Interviewer: A loop phenylalanine, with a glutamate as its neighbour, marks one end of this site on a bacterial THUMP domain-containing protein. Several arginines lie further along.

The target sequence is: MRDWNVLITVHEKAYGRVRNLLNEFGPIQRTEFFNVLIMRCSYVDEMLTRLSEKIAADPSILTHLARLIPVTDIFSFQTPEEFQAKAKEIALSFVEKLQGKSFHVRMHRRGFKGKISTVEEERMLNEAILKSLEELGTPGHLNFEDPDAILAVETLGQQAGFSIWTREELNKYPFLKLT

The starting 66-residue minibinder is: MKEFSKYYSEEELVKYLIYMLTKAIVEEFFDDDDEEFGDEIFDYLFKKLNKHPPKVEKFLKRFFKN

The predicted pose of the binder on its target:
Amino acid sequence: MRDWNVLITVHEKAYGRVRNLLNEFGPIQRTEFFNVLIMRCSYVDEMLTRLSEKIAADPSILTHLARLIPVTDIFSFQTPEEFQAKAKEIALSFVEKLQGKSFHVRMHRRGFKGKISTVEEERMLNEAILKSLEELGTPGHLNFEDPDAILAVETLGQQAGFSIWTREELNKYPFLKLT
Amino acid sequence: MKEFSKYYSEEELVKYLIYMLTKAIVEEFFDDDDEEFGDEIFDYLFKKLNKHPPKVEKFLKRFFKN
């Protein structure tokens, strides 16, 4: 099982430059998906801060780095049904952070084309969260233009990673590429 | 009638349908190898459709009523 908590995408022919930039934050591996790398990072908040500072000092970094997104929860699955069950459980664990707030799920799917639909999975997760918030008496609502938070879902073949990002974090870390 | 309409106002439903439509188009035509380009097309289309909500809203309301 691959050990990662950060997913990275690079622009064409930029693998070496991005690896050299980011290898100080933890071991980096290639994946079976073109231009997709994974990393294990022990100090994610420090990495995000330092990467933001590096980009501010040298914006040309963004001509090589396309996306970088940490995940806080990760699981393995073999079937779409297993993904859906485990994804729902993890998504519902974020409900407390979403009480009375606007949000939406944003999924990037890698693998399972034709078997897992991002539209269907985002709908299932959005609706599960909305139902749970209503049951708590703290209803939220969906907003796709300017949400209070985004729940990110990143699949990598038979692995799925989750993270939640506030409006402030989305503005602070534009390299998440969630907006 | 779709199940998710239970949780949305009519205005929220139109925006959600725009999002879902845009997401479905990008997922249909771009492979896993085209992720960056797919994201760029998604962002462009979503913003474009939302700039003209009365025209898009009118179209979706006709579809929604069917």

How should we read the results?

Designer: The structures are computed, not measured, so every effect on binding is a prediction. Each step mutates the current lead and is compared with it. Residues belong to the binder unless I assign them to the target.

Interviewer: What does Glu12Lys/Tyr16Phe/Asp31Tyr do?

Designer: It underperforms in silico and is dropped. In helix 2, Lys12 only grazes the target, while Phe16 keeps target Phe144 but loses target Leu142. Loop residue 31 gives up its salt bridge to target Lys113, though Asp32 picks it up. No single mutation can be blamed.

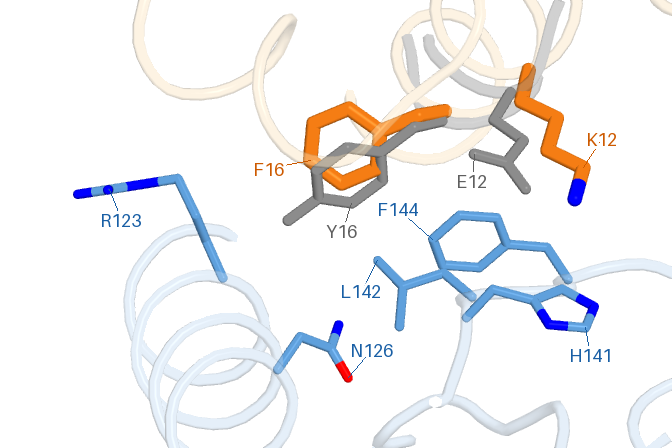
Tyr16Phe and Glu12Lys near target His141, Leu142 and Phe144, with old side chains gray, new ones orange and target residues blue. The close-ups each come from a single predicted structure, whose polar contacts are dashed; some don't hold up in repeat predictions, and the text doesn't count them.

Interviewer: And Glu36Val, in helix 3?

Designer: The modelled interface improves, making this the current lead. Glutamate hydrogen-bonds to target His11, whereas valine rests against target Ala66. A small nonpolar group probably suits that strand surface better than a charge, even though Phe4 and Tyr8 lose some packing elsewhere.

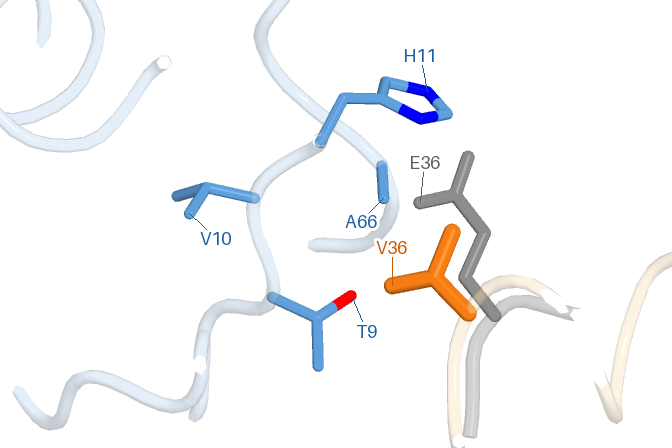
Glu36Val with target Thr9, Val10, His11 and Ala66.

Interviewer: What about Glu12Arg/Asp39Ser/Asn50Arg?

Designer: Predicted binding is essentially unchanged, so the lead stays. Arg12 leans on target His141, Ser39 loses the hydrogen bond to target His108, and Arg50 swaps a hydrogen bond to target Glu145 for packing. Gains and losses may cancel.

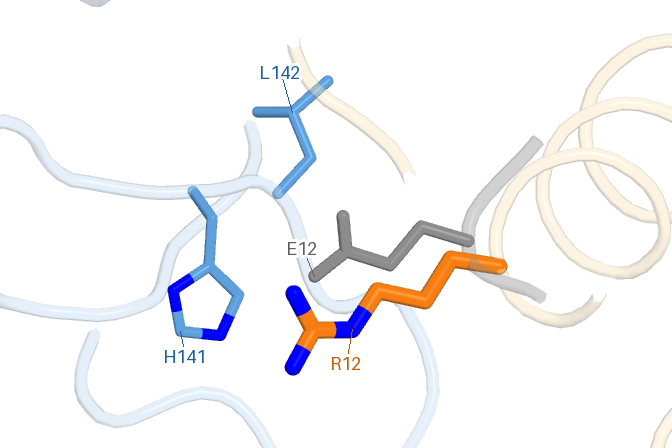
Glu12Arg beside target His141 and Leu142.

Interviewer: How does Tyr8Leu fare, in the loop after helix 1?

Designer: It is predicted to strengthen binding and is carried forward. Both side chains touch target Leu142, but Phe4 now settles against target Arg123, Asn126 and Glu127. I infer that leucine preserves the hydrophobic contact while letting helix 1 sit better.

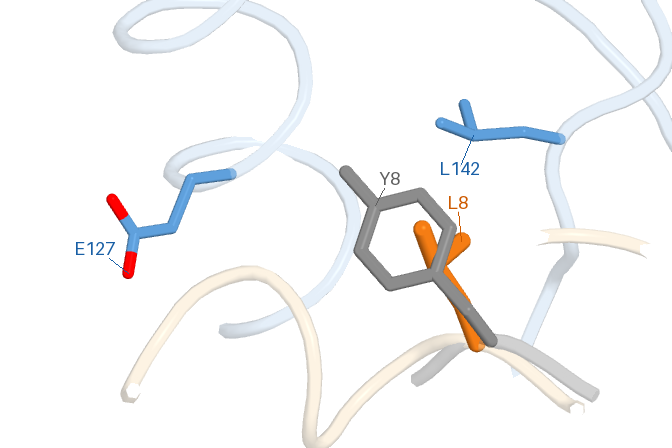
Tyr8Leu with target Glu127 and Leu142.

Interviewer: What follows from Glu3Gln/Glu12Leu/Glu35Asp?

Designer: This variant is less likely to bind, by the model, and is set aside. Gln3 removes a like charge near target Glu127, and Leu12 meets target Leu142 and Phe144, but Leu8 loses its packing. In helix 3, Glu35 bridges target Arg67 and Arg110, while the shorter aspartate reaches only Arg110. Either loss could contribute.

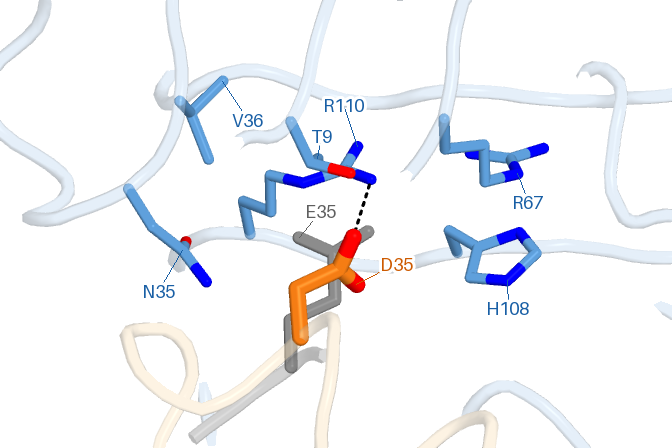
Glu35Asp among target Arg67, His108 and Arg110.

Interviewer: And Tyr16Arg on its own?

Designer: It is predicted to weaken binding sharply, so Tyr16 stays. The tyrosine lies against target Phe144, but with arginine the model finds no reliable placement for the binder. A flexible, charged chain is presumably a poor substitute for a ring there.

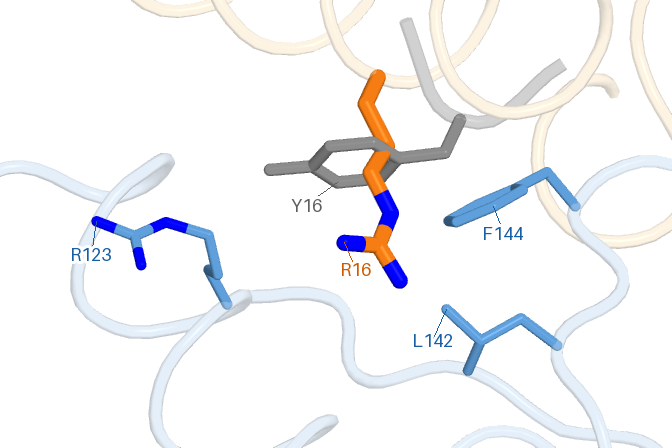
Tyr16Arg, overlaid on the earlier design's pose, with target Arg123, Leu142 and Phe144.

Interviewer: What happens with Leu8Arg?

Designer: The modelled interface deteriorates, and leucine is retained. Arginine leaves target Leu142 and only brushes target His141. Lys6 makes new contacts, but Phe4 loses its hold on the target helix, suggesting that a charge at position 8 displaces helix 1.

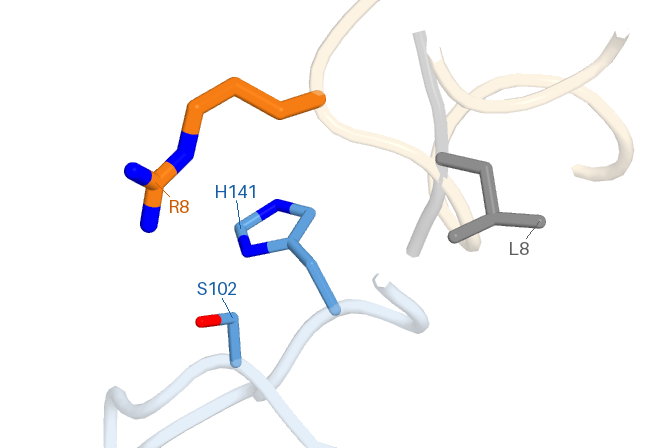
Leu8Arg near target Ser102 and His141, with the old binder overlaid on the new pose.

Interviewer: How about Phe4Ile/Phe42Gln/Asn50Val?

Designer: It performs about level in silico and isn't adopted. Ile4 covers much the same surface, exchanging target Leu142 for Leu130. In helix 3, Gln42 and Val50 largely withdraw from target Arg106 and Glu145, respectively. Tyr19 also loses target Glu122, though new packing elsewhere may compensate.

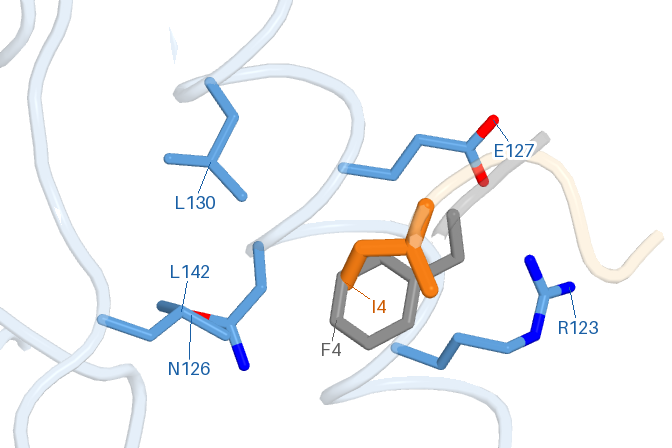
Phe4Ile with target Arg123, Asn126, Glu127, Leu130 and Leu142.

Interviewer: And Glu27Arg/Asp33Asn/Asn50His?

Designer: Predicted binding hardly moves, and the lead stands. In helix 2, Glu27 pairs with target Arg109 and hydrogen-bonds to target Thr118. Arginine forfeits both and puts like charges together. Asn33 and His50 keep their predecessors' contacts with target Phe34 and Glu145. The contacts don't explain why this costs so little.

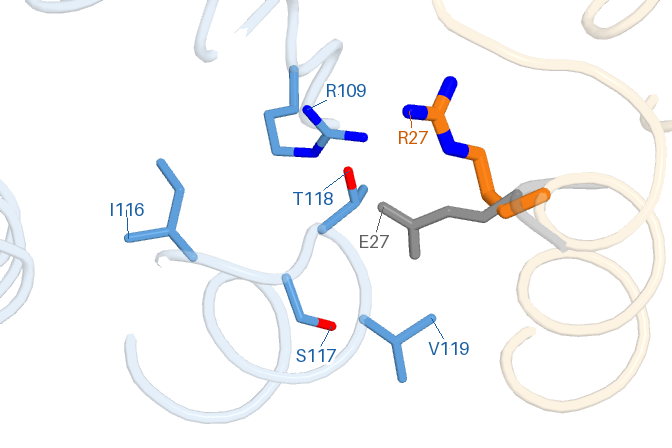
Glu27Arg near target Arg109, Ser117 and Thr118.

Interviewer: What does Leu8Phe/Tyr19Gln/Phe30Met bring?

Designer: It underperforms badly in silico and is discarded. Phe8 still touches target Leu142, and Met30 adds a backbone hydrogen bond to target Lys113. In helix 2, Tyr19 spans target His104, Glu122 and Phe144, hydrogen-bonding to the glutamate, while glutamine keeps only Phe144. That lost ring is my main suspect, but it isn't tested alone.

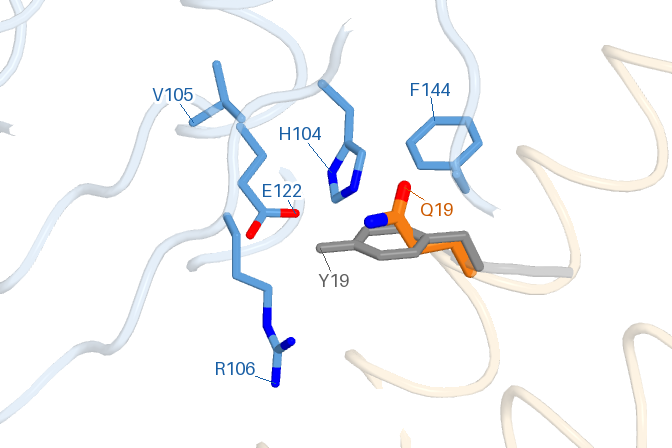
Tyr19Gln with target His104, Glu122 and Phe144.

Interviewer: And Glu57Lys, in helix 3?

Designer: The design is about as likely to bind, by the model, so Glu57 remains. Neither side chain makes lasting contact with the target, which probably explains the indifference to charge.

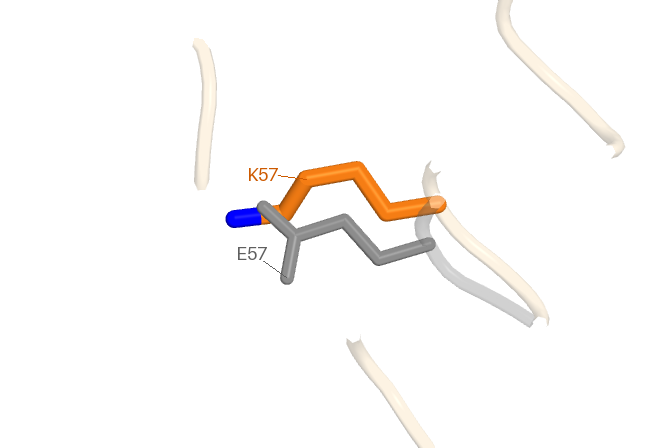
Glu57Lys, with no target residue close enough to draw.

Interviewer: What about Phe29Thr/Phe42Glu/Pro53Tyr?

Designer: It outperforms in silico and becomes the current lead. Phe42 lies against target Arg106, whereas glutamate forms a salt bridge with it, alongside Asp43. That is a plausible source of the gain. Positions 29 and 53 stay off the target, but could affect helices 2 and 3, so the credit remains uncertain.

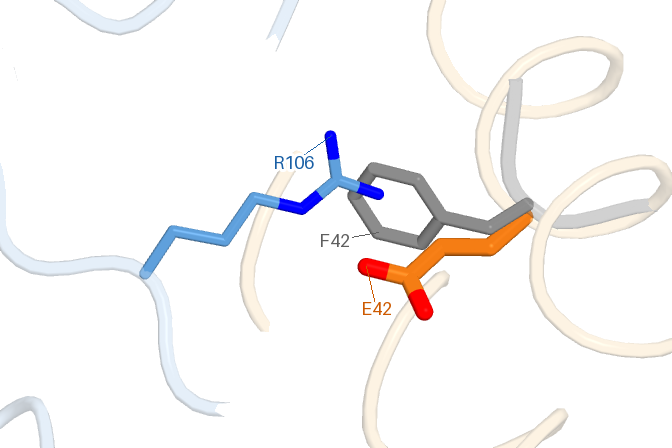
Phe42Glu beside target Arg106.

Interviewer: How does the loop mutation Asp32Glu compare?

Designer: The modelled interface is no better or worse, and aspartate stays. Both acids pair with target Arg109, hydrogen-bond to the backbone of target Gly111, and touch target Phe33 and Arg110. The loop seems to accommodate either length.

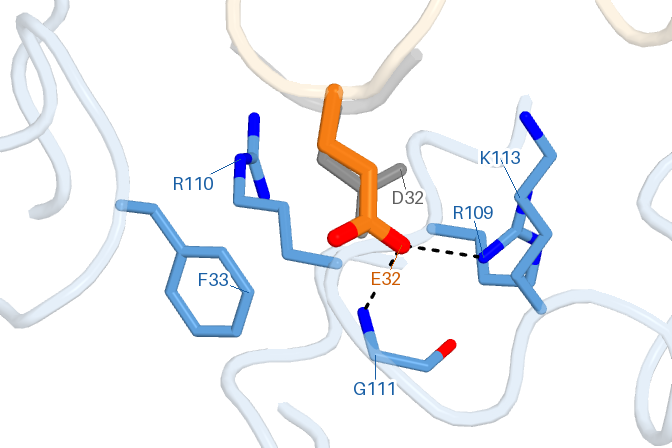
Asp32Glu with target Phe33, Arg109, Arg110, Gly111 and Lys113.

Interviewer: And Asp31Gly, next door?

Designer: It has little predicted effect on binding and isn't kept. The salt bridge to target Lys113 disappears, and Asp33 loses target Phe34. These loop contacts appear dispensable, perhaps because water competes for them.

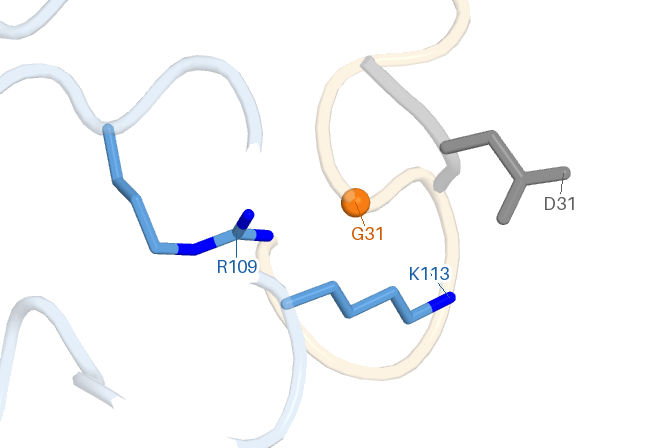
Asp31Gly near target Arg109 and Lys113.

Interviewer: What does Glu35Lys do?

Designer: It is predicted to weaken binding, so glutamate stays. Lysine gains a hydrogen bond to the backbone of target Arg109, but sits near that residue's positive charge and loses the bridges to target Arg67 and Arg110. Together with the aspartate variant, this suggests the position needs both negative charge and reach.

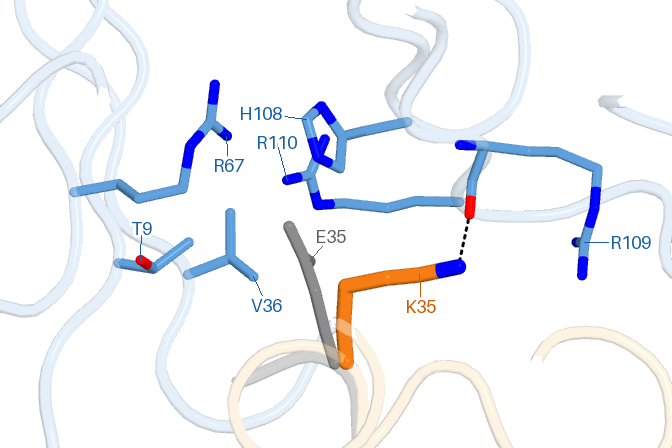
Glu35Lys among target Arg67, Arg109 and Arg110.

Interviewer: And Tyr7Val/Leu8Val/Asp43Ala?

Designer: The modelled interface deteriorates severely, and the lead is unchanged. Tyr7 in helix 1 covers target Glu127, Leu130, Lys131 and Glu134, Leu8 meets target Leu142, and Asp43 pairs with target Arg106. None of the shorter replacements holds a contact, and their shares of the loss can't be separated.

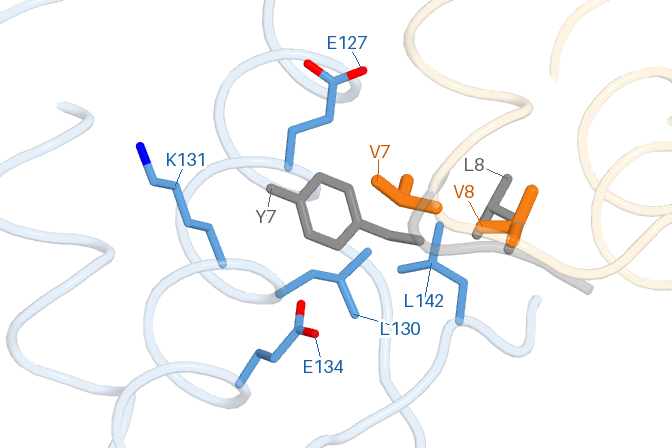
Tyr7Val and Leu8Val with target Glu127, Leu130, Lys131, Glu134 and Leu142.

Interviewer: Which design comes out best overall?

Designer: The one carrying Tyr8Leu/Phe29Thr/Glu36Val/Phe42Glu/Pro53Tyr. By the model, it is far more likely to bind than the start, and its interface is confidently predicted.

Its sequence is: MKEFSKYLSEEELVKYLIYMLTKAIVEETFDDDDEVFGDEIEDYLFKKLNKHYPKVEKFLKRFFKN

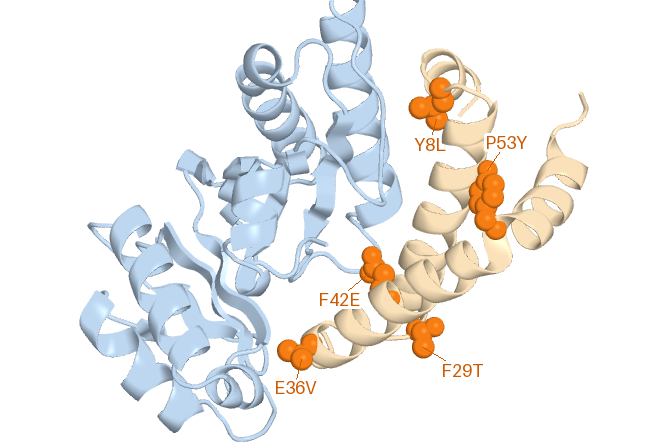
The whole final complex, with the target pale blue, the binder pale orange and side chains that differ from the start as orange spheres.

Interviewer: So what does this target want from a binder?

Designer: The predictions favor rings at positions 16 and 19 against target Phe144, leucine at 8 against target Leu142, and sizeable side chains at 4 and 7 along the target helix. Over the strands, they favor valine at 36 by target Ala66, glutamate at 35 between target Arg67 and Arg110, and probably acids at 42 and 43 for target Arg106. Positions 31, 32, 50 and 57 look tolerant. The model argues against positive charge at 8, 16 or 35 and, on evidence from combined mutations, against shortening the side chains at 7, 8, 19, 35 and 43.